# Editing an antibody against a ParB/Sulfiredoxin domain protein

A positively charged arginine stands out among the largely hydrophobic side chains of a helical patch on the target, a bacterial ParB/Sulfiredoxin domain-containing protein. The binder is an antibody Fv, with its VH and VL chains each numbered sequentially. All structures and outcomes here are predictions from a model, and none has been tested by experiment.

Target sequence: MPVIDLAWHLDLPFWANGGKPFKVRPSAVAADRSRYPAQWERTMAADLRFALHARTRSTGQVVILDGIHRLLKASILGWPTVNVRLLTEADLDDIAIAAPR

Starting design: VH: QVQLQETGGGLVQPGGSMKISCVTSGFSFTLFNSSWVRQSPGKGLEWVAEIKTKSEDYTTYYAPSVKGRFTVSRDDSQNMVYLQMNNLRAEDTGIYYCAQNFDLRYFMEYWGQGTTVTVSS VL: DIVLTQTPLTLPVSPGQRATISCRASQSLLDGGLNDLNWYQQKPGQPPKLLVHAGTLLASGVPARFSGSGSGTDFTLTIHPVEPEDFATYYCQQYSKGLWTFGGGTKLEIK

The two are predicted to dock like this:
């Protein structure tokens, strides 16, 4: 799947700052790597052999559920595409059941 | 297919002004930072100005040689980037390229064909 | 201000030979384990074309005879074997905190 079609996720404030969730955009980490060393290290350690997990909205839009560090790394490395696994409703039910509360 | 075309170049006297434009198509322009890069005869490439995406508040950067004289701007609804050049000097003469880098990639991926600006009395 | 110095200014080679082009940065370009150093090819009357980014990563569609090497301040573009279509001018480029800088260029000429 083209990285450019998924890149809008990298401008959303998914990552925590100072213990507060949803404060840091992945794009901001790439722009100032020394300011966000932990997120940068996780990005560079991400394993691009593993597909990103996503679901499709009723509109057809693909939404990433897991693999934002992998997406950021692939973008920085200039990859044109990434592997994406679309999760079924059964897959999503299994994740919701298994997730810690 | 990716297309970029610069327009608006020509002859201008020293101290004059000129606005050049770049029209883009075939890619998600709103996700790309836009730069102007110039090339004078017998000299190399020189980066001139950059305007960031909306997510970075359209922040602008300028080379020291043009700061205060040039203004870069963009219109995301029309897929266009502009360069307003004021107080032009002979050293501003050259071919002006529109170059695009994807917001998270630090290389210029798409380039236009260039428009020539000649500053001469 | 980062200065990129390319050597040589002109490199005469014959087809089939190895061409080696150097780019030296006035400061280290290593940031978070990556070098923000690119190589471009430009033929007369054409815009530049990306060959290599991050010092060593070959751009999509670029022939394997092109390779980038080096880290920190010293970088090399290697062409082996040189083909007739490779006679062009080559530029290194860096990015740092909103500023782009090009090297002065190296013209690869037929010997």
């Amino acid at each position: 799947m083209p990285v450019i079609d998924l890149a809008w996720h990298l401008d959303l404030p998914f990552w925590a700052n100072g213990g507060k969730p949803f404060k840091v955009r992945p794009s901001a980490v790439a722009a100032d790597r020394s300011r966000y060393p932990a997120q940068w290290e996780r990005t560079m350690a991400a394993d691009l052999r593993f597909a990103l997990h996503a679901r499709t909205r009723s509109t057809g839009q693909v939404v990433i559920l897991d693999g934002i560090h992998r997406l950021l790394k692939a973008s920085i490395l200039g990859w044109p595409t990434v592997n994406v696994r679309l999760l079924t409703e059964a897959d999503l039910d299994d994740i919701a059941i298994a997730a810690p509360r | 297919q990716v297309q970029l075309q610069e327009t608006g170049g020509g002859l201008v006297q020293p101290g004059g002004s000129m606005k050049i434009s770049c029209v883009t198509s075939g890619f998600s322009f709103t996700l790309f930072n836009s730069s102007w890069v110039r090339q004078s005869p017998g000299k190399g490439l020189e980066w001139v100005a950059e305007i960031k995406t909306k997510s970075e508040d359209y922040t602008t950067y300028y080379a020291p040689s043009v700061k205060g004289r040039f203004t870069v701007s963009r219109d995301d609804s029309q897929n266009m980037v502009y360069l307003q050049m004021n107080n032009l000097r002979a050293e501003d003469t050259g071919i002006y390229y529109c170059a695009q880098n994807f917001d998270l990639r630090y290389f210029m991926e798409y380039w236009g064909q260039g428009t020539t600006v000649t500053v001469s009395s | 201000d980062i200065v990129l110095t390319q050597t040589p200014l002109t490199l005469p080679v014959s087809p089939g030979q190895r061409a080696t082009i150097s780019c030296r940065a006035s400061q280290s370009l290593l940031d978070g384990g990556l070098n923000d150093l690119n190589w471009y090819q430009q033929k007369p009357g054409q815009p530049p074309k990306l060959l290599v980014h991050a010092g060593t990563l070959l751009a999509s569609g670029v022939p394997a005879r092109f390779s980038g090497s080096g880290s920190g301040t010293d970088f090399t573009l290697t062409i082996h074997p040189v083909e007739p279509e490779d006679f062009a001018t080559y530029y290194c480029q860096q990015y740092s905190k909103g500023l782009w800088t090009f090297g002065g260029g190296t013209k690869l000429e037929i010997k």

At the outset, that arginine, target R33, faces VL D31 and D36, while VH CDR-H3 stretches from target I4 to W79. Each round edits the running best, which changes only when a variant outranks it.

## Round 1: VL D to H at position 36

Does this CDR-L1 edit improve or worsen predicted binding? It worsens it. VL D36 forms a salt bridge with target R33, whereas the histidine variant cannot be placed reliably on the target. Histidine is mostly neutral, so the lost charge pairing is the likely cause.

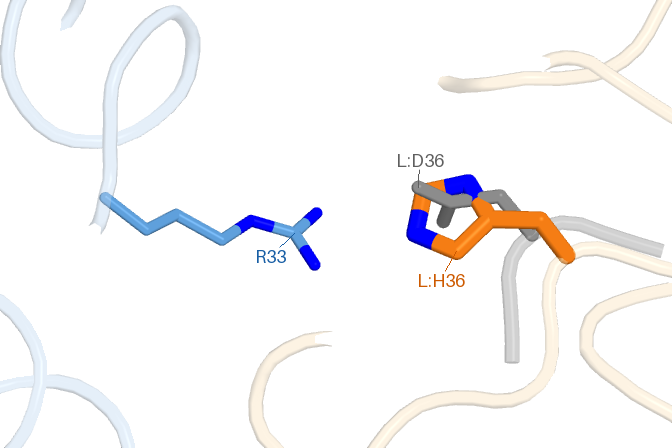
VL D to H at position 36 near target R33, with the old side chain gray, the new one orange and target residues blue. Dashes in these pictures mark polar contacts in a single prediction; the text goes by what most predictions agree on, which may be fewer bonds.

## Round 2: VH R to Y at position 105, VL D to N at position 31

Is this variant expected to bind more tightly or more loosely than the running best? More loosely. VH R105, in CDR-H3, hydrogen bonds to the backbone of target S75 and W79 and rests against G78. VL D31, in CDR-L1, holds target R33 through a salt bridge and a backbone hydrogen bond. Both edits remove a charge and the variant's placement is uncertain, so neither can be singled out.

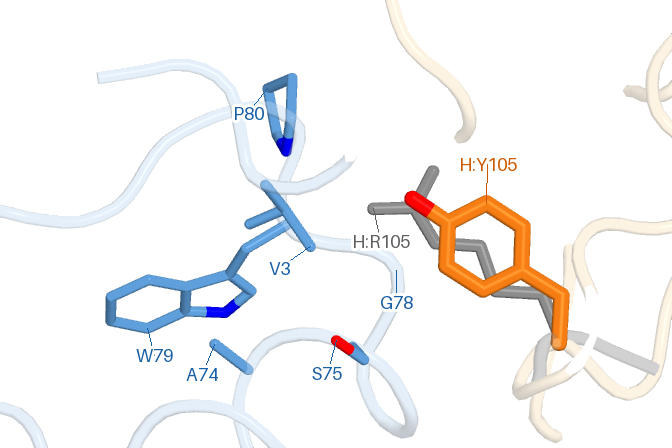
VH R to Y at position 105, with target S75, G78 and W79.

## Round 3: VH R to L at position 105

Does leucine here leave predicted binding better or worse? Worse, and the model settles on no trustworthy arrangement. Arginine can donate hydrogen bonds to backbone carbonyls at a helix end, as it appears to do around target S75 and W79. A leucine side chain cannot, which probably explains the decline.

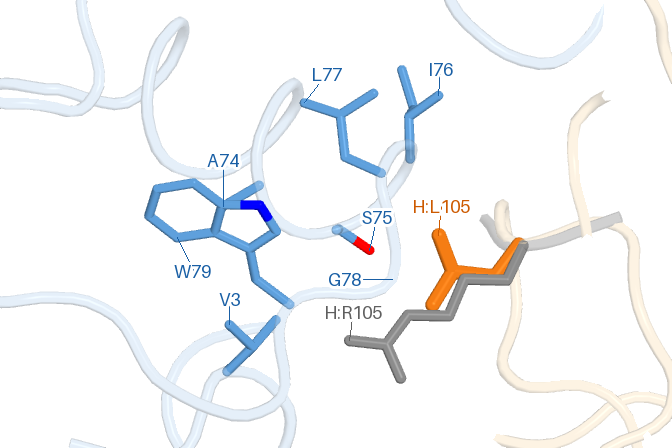
VH R to L at position 105, overlaid on the earlier pose beside target S75, G78 and W79.

## Round 4: VH D to Y at position 103, VL H to L at position 53

Do these edits improve or worsen modelled binding? They improve it, and both carry forward. VH D103, in CDR-H3, sits near the like charge of target D11. Tyrosine instead hydrogen bonds to D11 and lies against it and S27. In the VL framework, L53 still touches target L77 but lacks histidine's hydrogen bond to its backbone. Relief of repulsion is a plausible reason for the gain, though neither edit is tried alone.

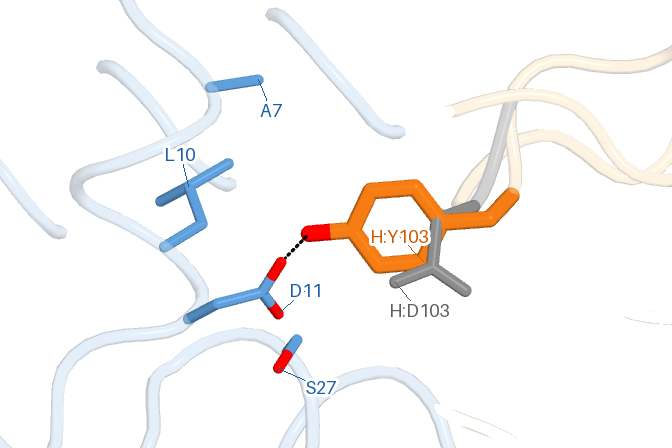
VH D to Y at position 103, with target A7, L10, D11 and S27.

## Round 5: VH F to Y at position 102, VL L to D at position 57

Should we expect tighter or looser binding from this pair? Looser, the model says. In CDR-H3, VH F102 covers target I4 and A7, while tyrosine keeps only I4. In CDR-L2, aspartate gives up leucine's contact with target L77. VH L31 gains target I4, but VH F107 leaves G78 and VL L53 leaves L77. Either edit may be too polar for its hydrophobic surroundings.

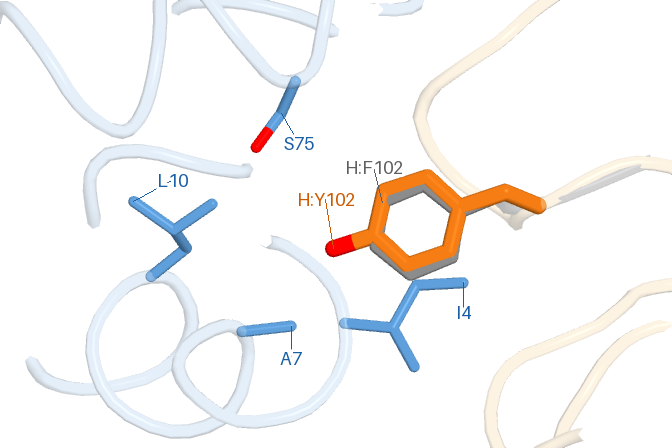
VH F to Y at position 102, with target I4 and A7.

## Round 6: VH F to I at position 102

Is predicted binding better or worse with isoleucine? Worse. It too keeps target I4 and loses A7. VH S55 gains a hydrogen bond to target D11, and VH Y103 trades its bond to the D11 side chain for bonds to the backbone of A7 and D11. These shifts apparently cannot make up for the missing phenyl ring.

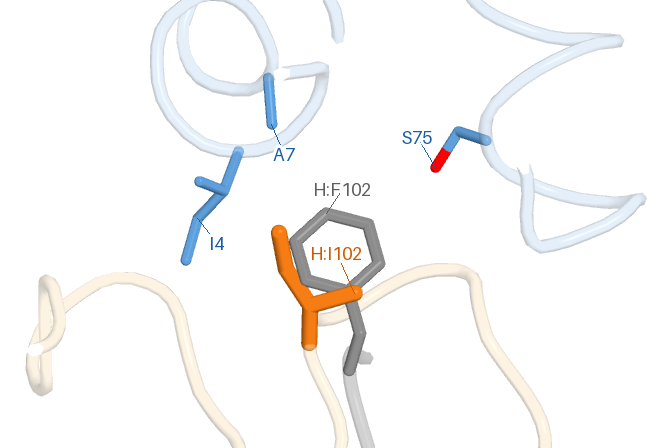
VH F to I at position 102, with target I4, A7 and S75.

## Round 7: VH L to F at position 104, VL D to E at position 36

Does enlarging these side chains improve or worsen computed binding? It worsens it greatly, leaving no dependable pose. VH L104, in CDR-H3, nestles against target L10 and S27, where a ring may be too bulky. Glutamate keeps the charge of VL D36, but its extra length could misalign the salt bridge to target R33. Either edit might be responsible.

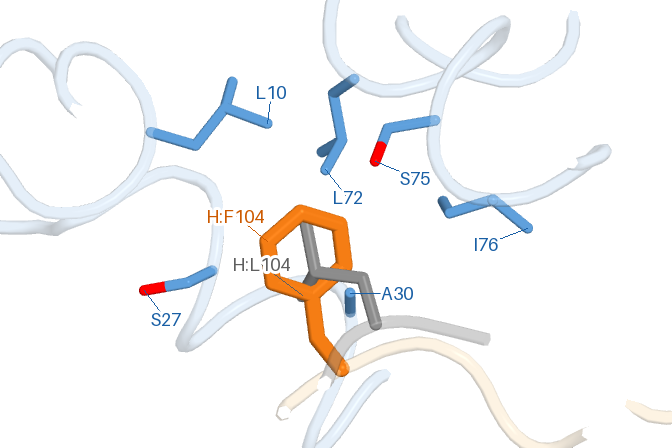
VH L to F at position 104, with target L10, S27 and L72.

## Round 8: VH R to L at position 105, VL L to V at position 34

Is this variant predicted to hold the target more tightly or more loosely? Far more loosely, and its placement is unresolved. VH R105 again loses its hydrogen-bonding group. VL L34, in CDR-L1, lies against target W40 and L77, which the shorter valine may struggle to reach. The drop exceeds that in round 3, hinting at a cost for valine, but the running best has changed since then.

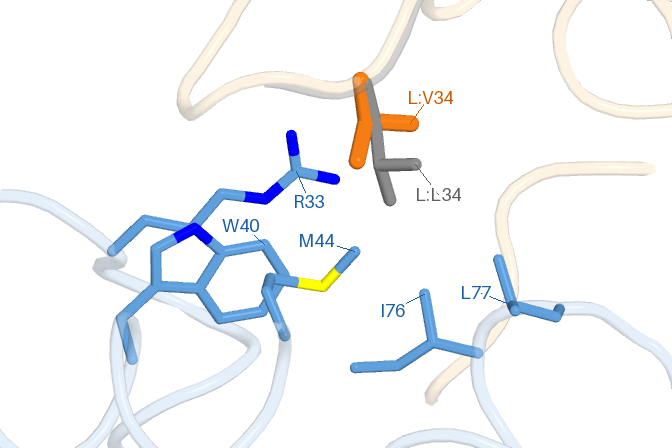
VL L to V at position 34, overlaid on the earlier pose beside target W40, M44 and L77.

## Round 9: VL L to N at position 53

Does asparagine leave modelled binding better or worse? Better, so it joins the running best. Leucine sits against target L77, while asparagine only grazes it. The contacts do not explain the gain, although a polar side chain may suit the nearby target backbone.

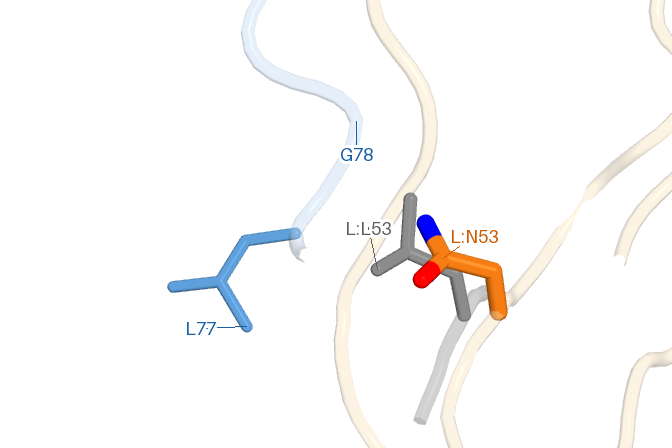
VL L to N at position 53, with target L77 and G78.

## Round 10: VH L to Y at position 31, VH L to P at position 104

Do these edits improve or worsen predicted binding? They improve it, and both are kept. In CDR-H1, VH L31 merely brushes target I4 and A7, whereas tyrosine settles onto A7 and W8. At position 104, contact moves from target L10 and S27 to S75. VH F102 also gains target V3, and VH S55 and Y103 gain hydrogen bonds involving backbone, to R25 and A7 respectively. Broader aromatic coverage or a stiffer CDR-H3 could each contribute.

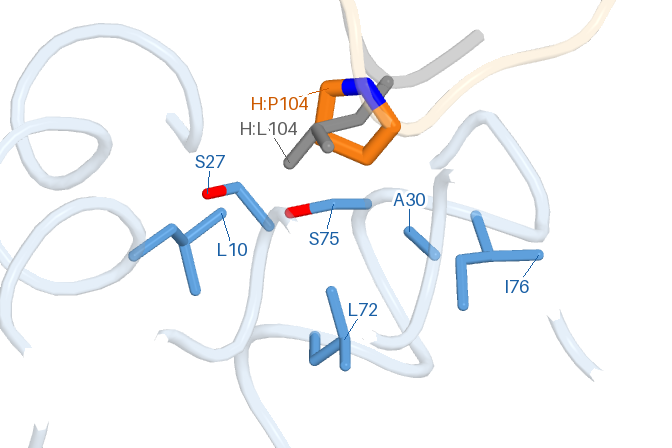
VH L to P at position 104, with target L10, S27 and S75.

## Round 11: VH Y to K at position 103, VL L to D at position 34

Is binding expected to be tighter or looser with these charged residues? Much looser, with no credible pose. Lysine could pair with target D11, but lacks the ring that VH Y103 lays across L10, D11 and S27. VL L34 now touches target R33, W40, M44 and L77, a mostly nonpolar setting likely to disfavor aspartate. The two effects cannot be separated.

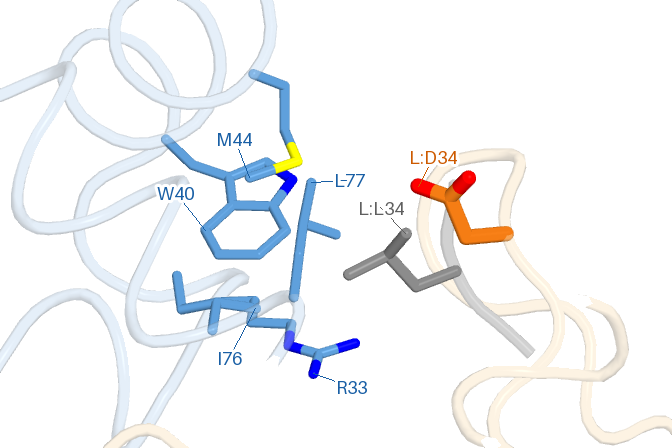
VL L to D at position 34, overlaid on the earlier pose beside target R33, W40, M44 and L77.

## Round 12: VL L to S at position 34, VL S to L at position 60

Does this pair leave computed binding better or worse? Far worse, and the model cannot position the variant reliably. Serine offers little to cover target W40 and M44. VL S60, in CDR-L2, only skims target P80, so position 34 is the stronger suspect, though the new leucine may also interfere.

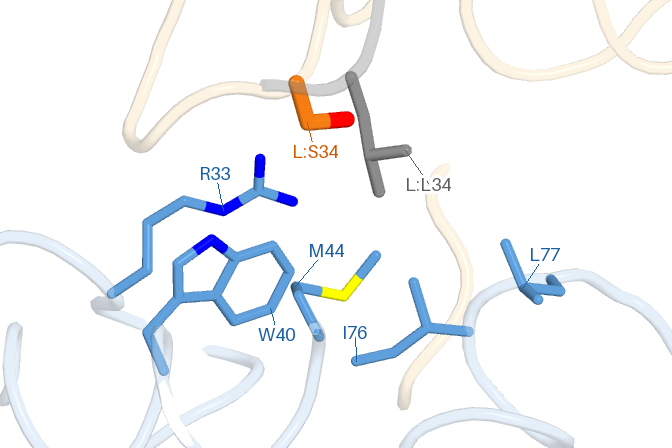
VL L to S at position 34, with target R33, W40, M44 and L77.

## Round 13: VH Y to R at position 106, VL N to H at position 53

Do these edits improve or worsen modelled binding? They improve it, and both carry forward. In CDR-H3, VH Y106 hydrogen bonds to the backbone of target A30 and leans on R33. Arginine does the same and also bonds to the A31 backbone, despite the like charge of R33. VL N53 by now hydrogen bonds to the backbone of target L77, and histidine keeps that bond while adding close contact. Together these gains seem to outweigh VL L34 slipping off target R33 and L77.

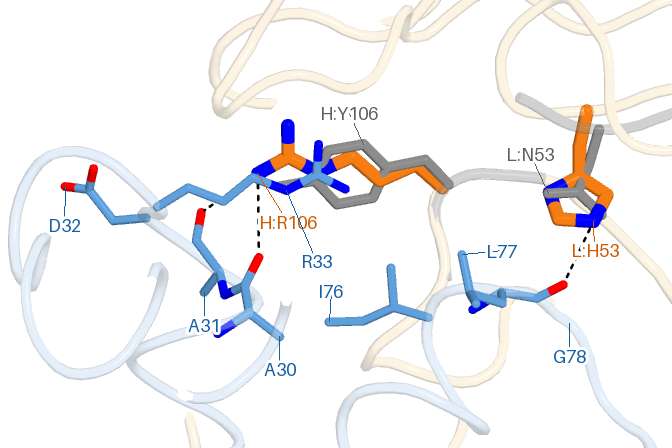
VH Y to R at position 106 and VL N to H at position 53, with target A30, A31, R33 and L77.

## Round 14: VH F to I at position 102

On this running best, is isoleucine predicted to bind more tightly or more loosely? More loosely, as before. Phenylalanine spans target V3, I4 and A7, while isoleucine scarcely reaches A7. VH P104 gains target I76, but VH Y31 loses A7, and VH Y103 loses L10 and its bond to the A7 backbone. The ring may help seat its neighbors.

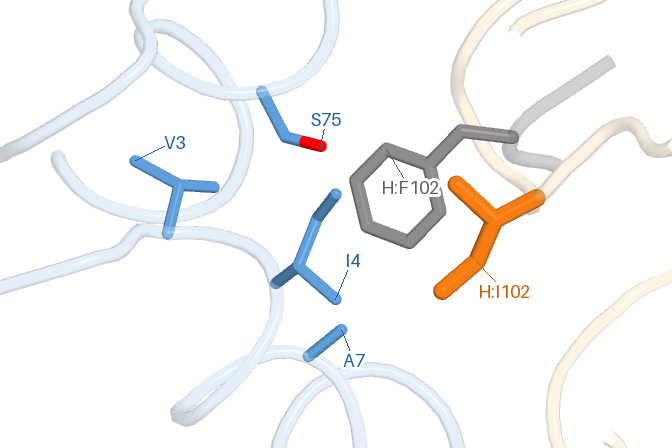
VH F to I at position 102, with target V3, I4 and A7.

## Round 15: VH S to G at position 55, VL L to I at position 34

Is predicted binding better or worse with these edits? Neither; it looks about equal, so the running best stays. In CDR-H2, glycine loses serine's hydrogen bond to target D11 but keeps the backbone bond to R25. VL I34 retains target W40 and exchanges M44 for R33. Both edits seem tolerated, unless their effects cancel.

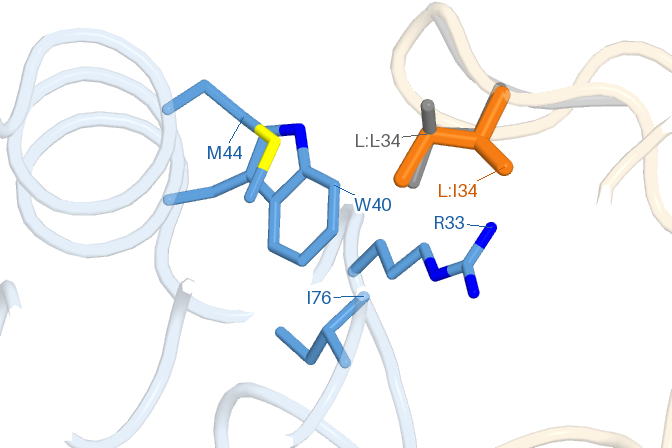
VL L to I at position 34, with target R33, W40 and M44.

## The overall best

The round 13 design ranks far above the start, with a confidently predicted interface. It carries VH Y31, Y103, P104 and R106, while VL has returned to its original sequence.

Final design: VH: QVQLQETGGGLVQPGGSMKISCVTSGFSFTYFNSSWVRQSPGKGLEWVAEIKTKSEDYTTYYAPSVKGRFTVSRDDSQNMVYLQMNNLRAEDTGIYYCAQNFYPRRFMEYWGQGTTVTVSS VL: DIVLTQTPLTLPVSPGQRATISCRASQSLLDGGLNDLNWYQQKPGQPPKLLVHAGTLLASGVPARFSGSGSGTDFTLTIHPVEPEDFATYYCQQYSKGLWTFGGGTKLEIK

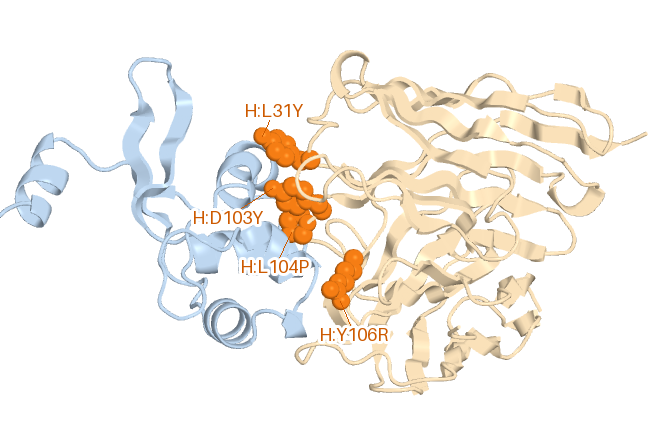
The final complex, with the target pale blue, the binder pale orange and side chains that differ from the start as orange spheres.

## What this target wants from a binder

Along target V3 to D11, the predictions favor aromatic rings: phenylalanine at VH 102 and, with support only from paired edits, tyrosine at VH 31 and 103. Compact proline fits at VH 104. They also favor hydrogen-bond donors facing the target backbone, with arginine at VH 105 for S75 and W79, arginine at VH 106 for A30 and A31, and histidine or asparagine at VL 53 for L77.

Target R33 appears best served by aspartate at VL 36, with VL D31 alongside. Target W40 and M44 seem to need a leucine-sized hydrophobic residue at VL 34, and L77 is partnered by leucine at VL 57.

The predictions argue against removing the ring at VH 102, the arginine at VH 105 or the charge at VL 36. Less certainly, they disfavor an acid facing target D11, a bulky ring at VH 104, and small or charged side chains at VL 34.